The target was a DUF1652 domain-containing protein from Pseudomonadaceae: MKRSEHLTVTDIETVLNNSMRSVRSKCRVEADRTLTVQLNYQDEDFTVVGISRDQYRDVQSLRQLGRHLLEEIEATIIMSAMRNNTSLRAKAQAH

The starting binder was a nanobody: DVQLQASGGGSVQAGGSLRLSCVASQNISSLSSMGWYRQVPGSQRERVALISNGIRFYAGSVEGRFTISRDNAKNSIYLQMNNLKPEDSAVYYCRARDSGTYWGQGTQVTVSS

This is the structural model for those sequences.
Amino acid sequence: MKRSEHLTVTDIETVLNNSMRSVRSKCRVEADRTLTVQLNYQDEDFTVVGISRDQYRDVQSLRQLGRHLLEEIEATIIMSAMRNNTSLRAKAQAH
Amino acid sequence: DVQLQASGGGSVQAGGSLRLSCVASQNISSLSSMGWYRQVPGSQRERVALISNGIRFYAGSVEGRFTISRDNAKNSIYLQMNNLKPEDSAVYYCRARDSGTYWGQGTQVTVSS
Repeated sequence: MKRSEHLTVTDIETVLNNSMRSVRSKCRVEADRTLTVQLNYQDEDFTVVGISRDQYRDVQSLRQLGRHLLEEIEATIIMSAMRNNTSLRAKAQAH
Repeated sequence: DVQLQASGGGSVQAGGSLRLSCVASQNISSLSSMGWYRQVPGSQRERVALISNGIRFYAGSVEGRFTISRDNAKNSIYLQMNNLKPEDSAVYYCRARDSGTYWGQGTQVTVSS
């Protein structure tokens, strides 16, 4: 008997939380079988929708998903931090 | 460089709706992500919604009320904003990202109670 590869919502949450250590996640599977993930990162909340079954079908796919989500979240935050550090850039460029 | 032109801002009563549009000067299929940010004076720009590889991200404060969409044929993304609240008042910016980051000019949204 093959062990089922159908991950429960709790299994998905566990893998994502381990893959995105700075992020807490809660998940639900929608009626159209897409995954919805609610993320909390540094006190900011995000809702991610439209994740296809192929992206959450197994642990390997979930780890790739976690890296992709974290890259998008961090890319946005890094840009905001860069703009907030304009005074530091000015000091570095000063003669 | 990608040029972005945002439109659709305006004034509306609380509970109303607006639809923002952002047109890119280049084929948006080559961009890694596109999205909407907003800023009130004295605050940092905050993420509102973005699309990356078909996956849509929403700030928790707008989830269920705002919908981002993409039309590759028109090189455009849209933000449908429903059940608007005074807290949604801000300048809204379109953003595109590939190896670099590109911003459009802002469009003002004002929601009165």

The site combined a helical face, including target H68, E71, E72, T76 and M79, with a strand running from E44 to V49. The nanobody's CDR2 paired with that strand and reached across to the helix, where CDR3 and framework residues also made contact. Numbering runs sequentially along each chain, without an antibody scheme. Every structure and outcome here was predicted by a model, and none was tested experimentally.

The first mutant was I55V, in CDR2, where the isoleucine lay against target I51 and Q55. Computed binding went down. Valine touched V48 and I51 but no longer Q55, so it may have been too short for this spot.

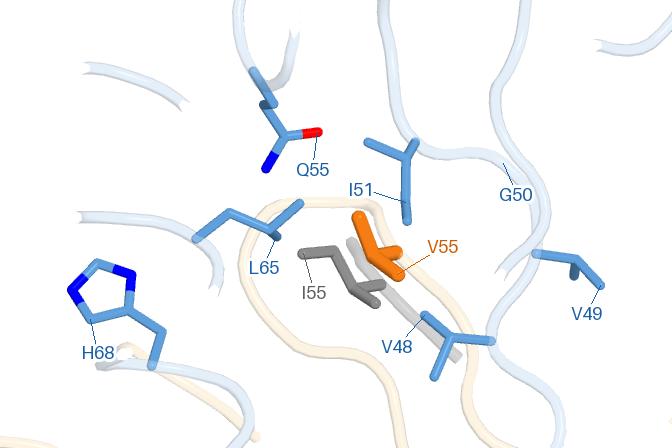
I55V near target V48, I51 and Q55, with the old side chain gray, the new one orange and target residues blue. Dashes in these pictures mark polar contacts in a single prediction; only those that persist from model to model count as bonds in the text.

Next came L50Q and Y58G, both in CDR2. L50 only grazed target E72, while Y58 made a backbone hydrogen bond with T47 and rested on V49. The modelled interaction got much weaker, with no reliable placement of the binder. Glycine may have loosened the strand pairing, but the two changes could not be separated.

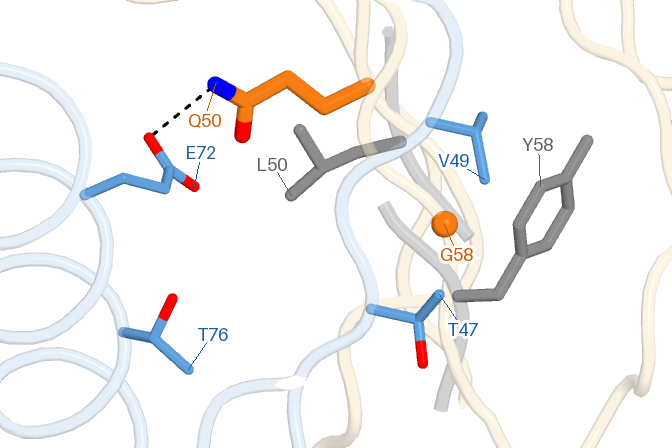
Y58G and L50Q with target T47, V49, E72 and T76.

Another mutant combined S52K in CDR2 with R97S in CDR3. S52 hydrogen-bonded to target H68 and E72, and R97 formed a salt bridge with E72. This pair was expected to reduce affinity. K52 made its own bridge to E72, but apparently that did not make up for the lost hydrogen bonds and for S97 having no stable contact.

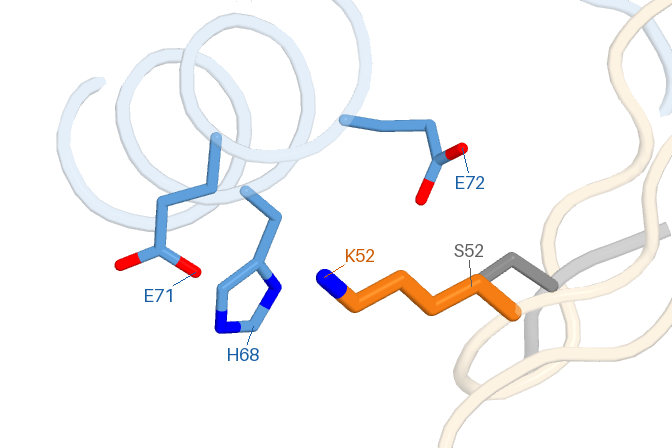
S52K with target H68, E71 and E72.

L50S then changed, on its own, the leucine at the edge of target E72. Computed binding went up, and this became the best design so far. Serine also barely reached E72, so the contacts did not explain the gain, though a small polar residue may sit more comfortably beside a carboxylate.

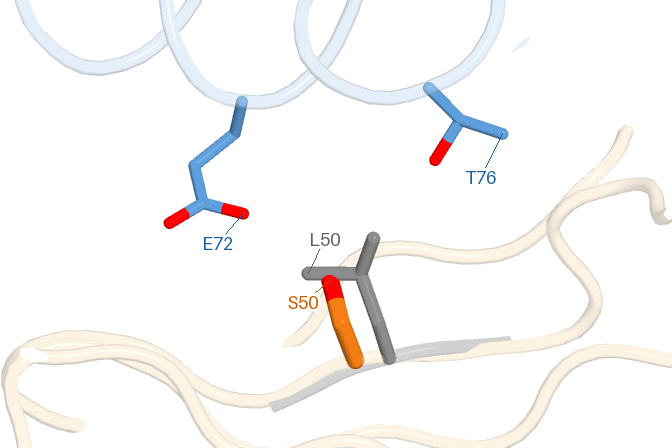
L50S with target E72 and T76.

Y58W enlarged the ring that lay on target V49, at a position whose backbone paired with T47. Predicted affinity fell sharply. The model found no convincing complex, which suggested that tryptophan was too bulky for this stretch of strand.

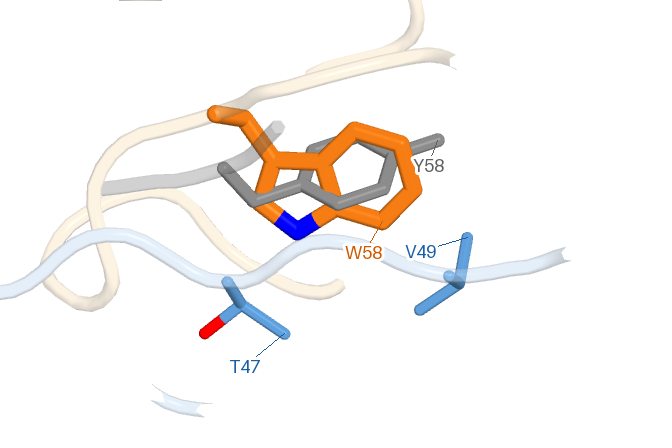
Y58W with target T47 and V49.

S33E, in CDR1, was tried with R97E. Both old residues engaged target E72, the serine by a hydrogen bond and the arginine by a salt bridge. The modelled interaction became far weaker. E33 put a negative charge beside E72, E97 made no lasting contact, and binder R47 lost its hydrogen bond to the E72 backbone. Repulsion and the missing bridge probably both mattered.

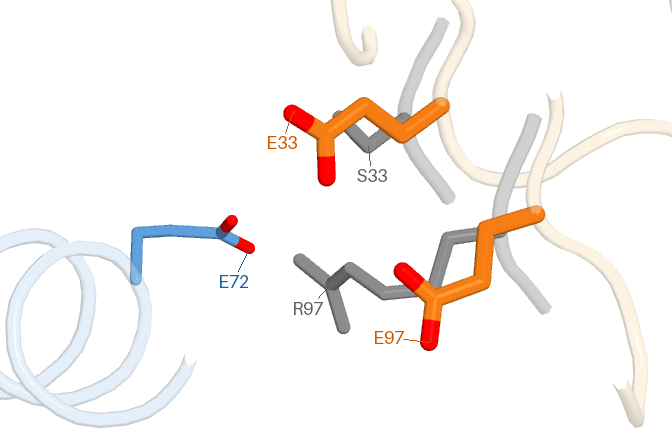
S33E and R97E with target E72.

Y58Q replaced the tyrosine over target V49 with a flexible polar side chain. Computed binding dropped. The backbone bond to T47 survived, and both Q58 and binder E63 made side-chain contact with T47, but the packing on V49 was gone. Taken with the tryptophan result, this suggested that the position needed a ring of about tyrosine's size.

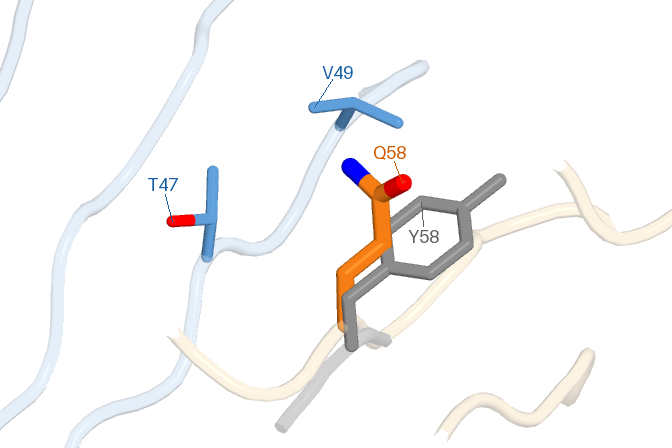
Y58Q with target T47 and V49.

R56K and A59L came together in CDR2. R56 paired through its backbone with target V49 and leaned against it, while A59 brushed D45 and F46. The mutant was expected to have lower affinity. Lysine kept the same contacts and leucine only skimmed E44, D45 and F46, leaving the loss unexplained.

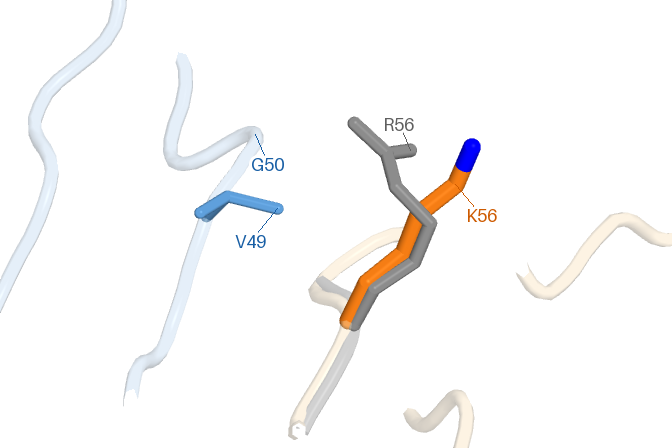
R56K with target V49 and G50.

S50Y was paired with N53G in CDR2. S50 made slight contact with target E72, as N53 did with Q55 and H68. Computed binding went down steeply, and no dependable binding arrangement emerged. Tyrosine could have crowded the helix, or glycine could have made the loop too flexible.

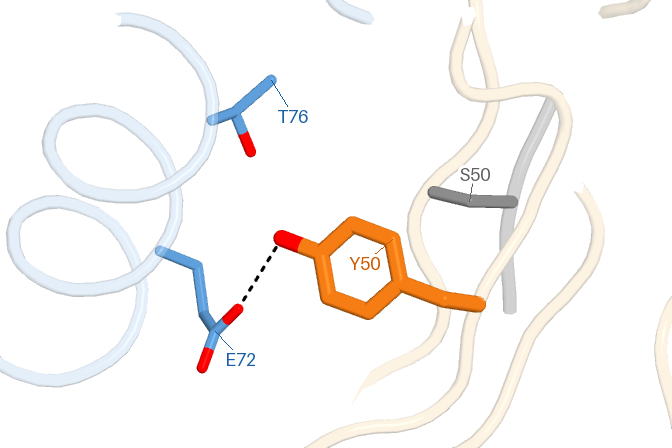
S50Y with target E72 and T76.

The next mutant carried S52R and A59I. S52 hydrogen-bonded to target H68 and lay against E72, and A59 sat at the fringe of D45 and F46. Predicted affinity stayed about the same, and the changes were not kept. R52 hardly touched the helix and R97 lost its bridge to E72, but I59 and binder F57 now packed on target F46. Added hydrophobic contact may have offset the polar losses.

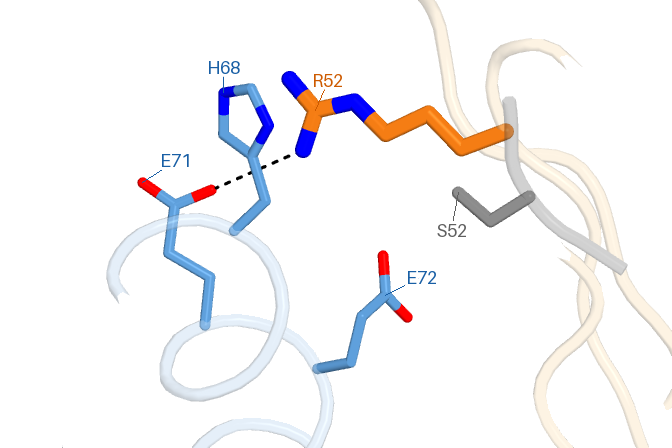
S52R with target H68, E71 and E72.

S50K put a positive charge where serine just reached target E72. The modelled interaction got weaker. Lysine did form a salt bridge with E72, but binder R97 lost its own, R47 lost its bond to the E72 backbone, and I55 came off target I51. The long side chain seemed to displace existing contacts instead of adding to them.

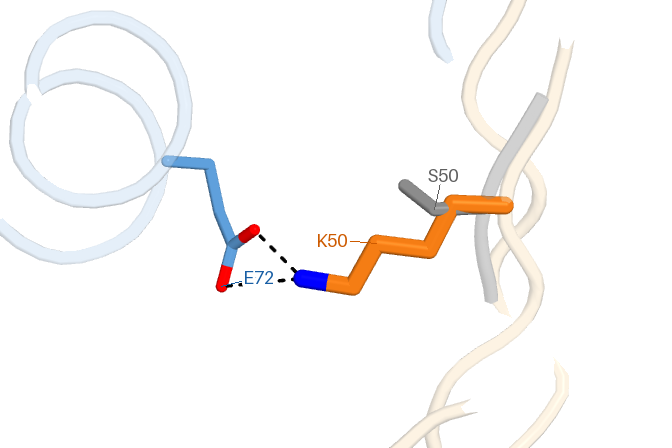
S50K with target E72.

S50G and S52P changed two serines, the first marginally touching target E72 and the second contacting both E72 and H68. They were expected to reduce affinity greatly. G50 made no consistent contact, P52 lay on E72 without bonding to H68, and the R97 bridge disappeared. New packing by binder F57 and W103 apparently could not compensate for the disrupted polar network.

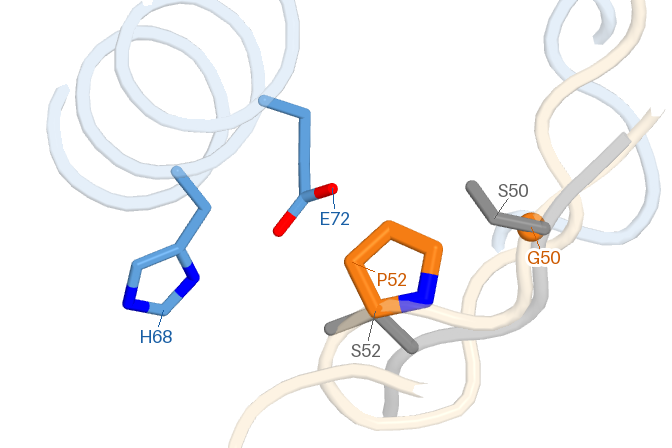
S52P and S50G with target H68 and E72.

S52D altered only the serine that bonded to target H68 and rested against E72. Computed binding declined. Aspartate kept a hydrogen bond to H68 but brought its negative charge close to E72, the likely cause.

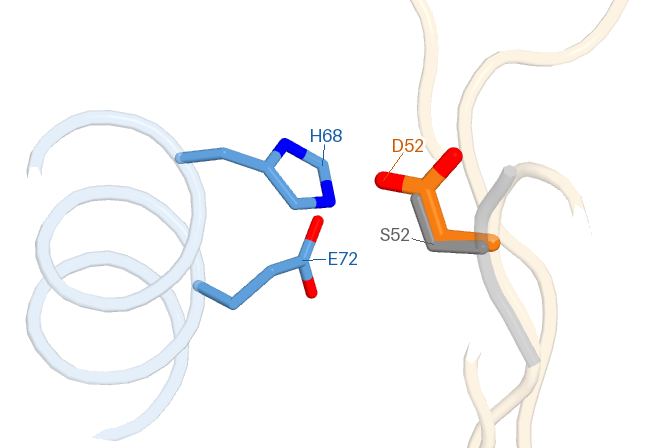
S52D with target H68 and E72.

N53R was combined with F57Y in CDR2. N53 scarcely contacted target Q55 and H68, whereas F57 nestled against V48, L69 and E72. The modelled interaction got stronger, making this the best design so far. Y57 kept the ring's contacts, and R53 packed on H68 and formed a salt bridge with E71. Binder R97 also reached E71, and W103 settled onto target M79. Extra positive charge plausibly suited the acidic helix, although neither change was tested alone.

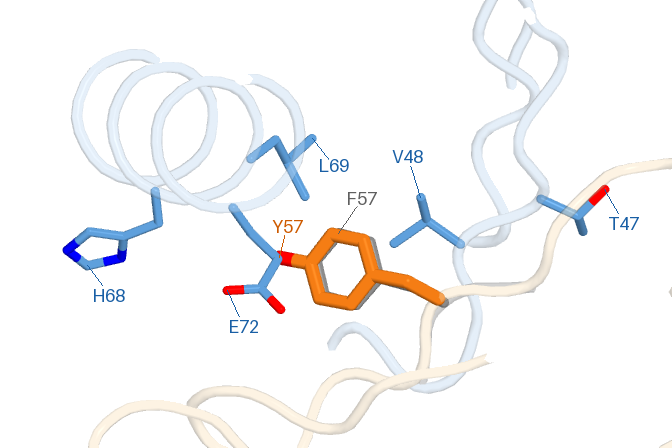
F57Y with target T47, V48, H68, L69 and E72.

S33G and R97Y followed. S33 hydrogen-bonded to target E72, and R97 now bridged E71 and E72 while lying on A75. Predicted affinity dropped heavily. Glycine had no steady contact, and although Y97 hydrogen-bonded to E72, it could not supply a charge. Binder Y37 and S50 also lost hydrogen bonds to the helix. Weaker pairing with the glutamates was a likely contributor.

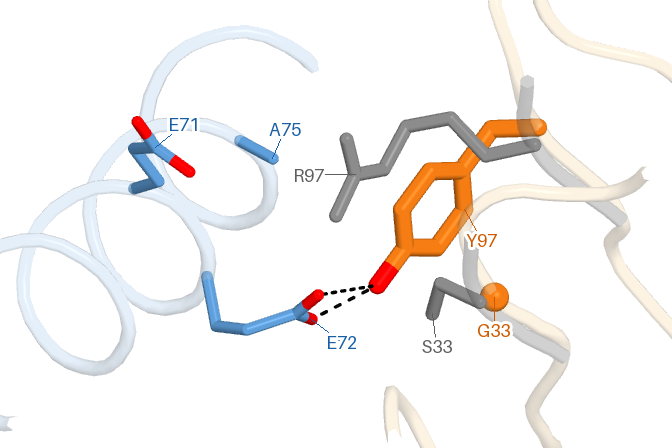
R97Y and S33G with target E71, E72 and A75.

R56M was tried with R95W in CDR3. R56 paired with and packed on target V49, while R95 only skirted A75 and M79. This mutant was expected to enhance affinity and became the best design so far. M56 preserved the V49 contacts, and W95 packed on T76 and M79. Binder Y37 shifted to bond with the backbone of T76 and S80, while R97 let go of E71. Better coverage of nonpolar surface may have helped, but the share of each change was unknown.

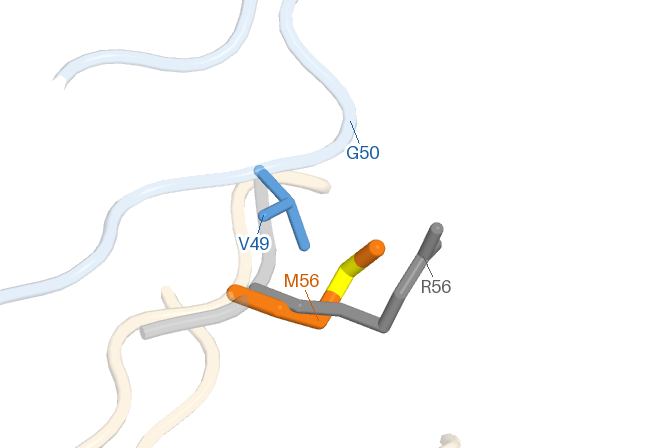
R56M with target V49 and G50.

I55L swapped the isoleucine resting on target I51 for its isomer. Computed binding was essentially unchanged, and isoleucine was retained. Leucine touched V48 and I51, as valine had, so its better showing may have reflected its size more than its partners.

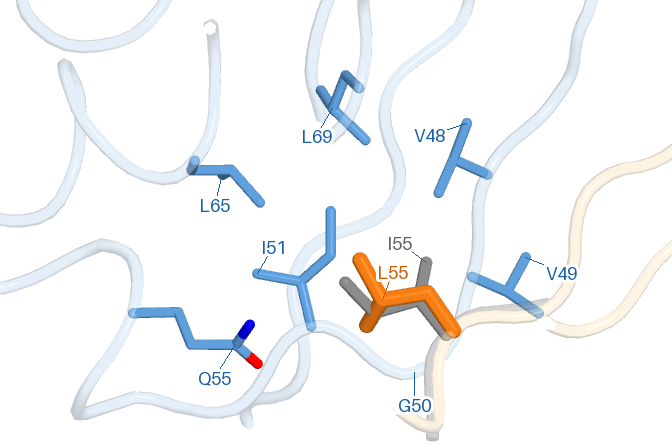
I55L with target V48, I51 and Q55.

The best design overall carried L50S, N53R, R56M, F57Y and R95W. Its modelled interaction was far stronger than that of the start, with a confidently predicted interface. Its sequence was: DVQLQASGGGSVQAGGSLRLSCVASQNISSLSSMGWYRQVPGSQRERVASISRGIMYYAGSVEGRFTISRDNAKNSIYLQMNNLKPEDSAVYYCWARDSGTYWGQGTQVTVSS

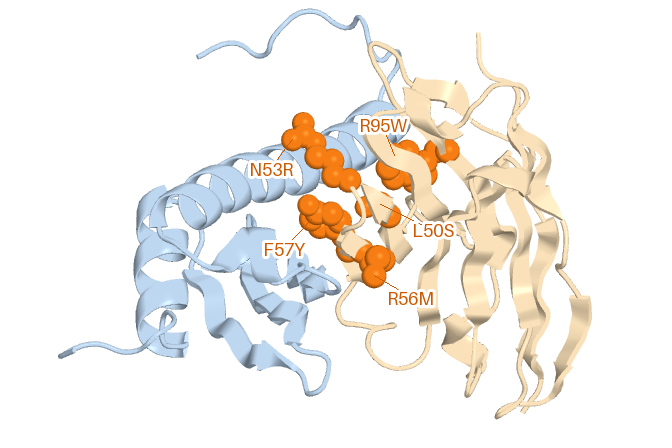
The whole final complex, with the target pale blue, the binder pale orange and side chains that differ from the start as orange spheres.

Along the target's strand, the predictions favored backbone pairing of binder positions 56, 58 and 60 with V49, T47 and D45. They favored tyrosine at 58 over V49, an aromatic ring at 57 against V48 and L69, and isoleucine or leucine at 55 beside I51.

Around target E72, they favored small polar residues at binder positions 33, 50 and 52, with arginine at 97 supplying the charge. Arginine at 53 against target H68, methionine at 56 on V49 and tryptophan at 95 over T76 and M79 also belonged to the best design, though each arrived as part of a pair. The predictions argued against acidic residues near E72, a long side chain at 50 even when it made a salt bridge, shortening position 55, and giving up the tyrosine at 58.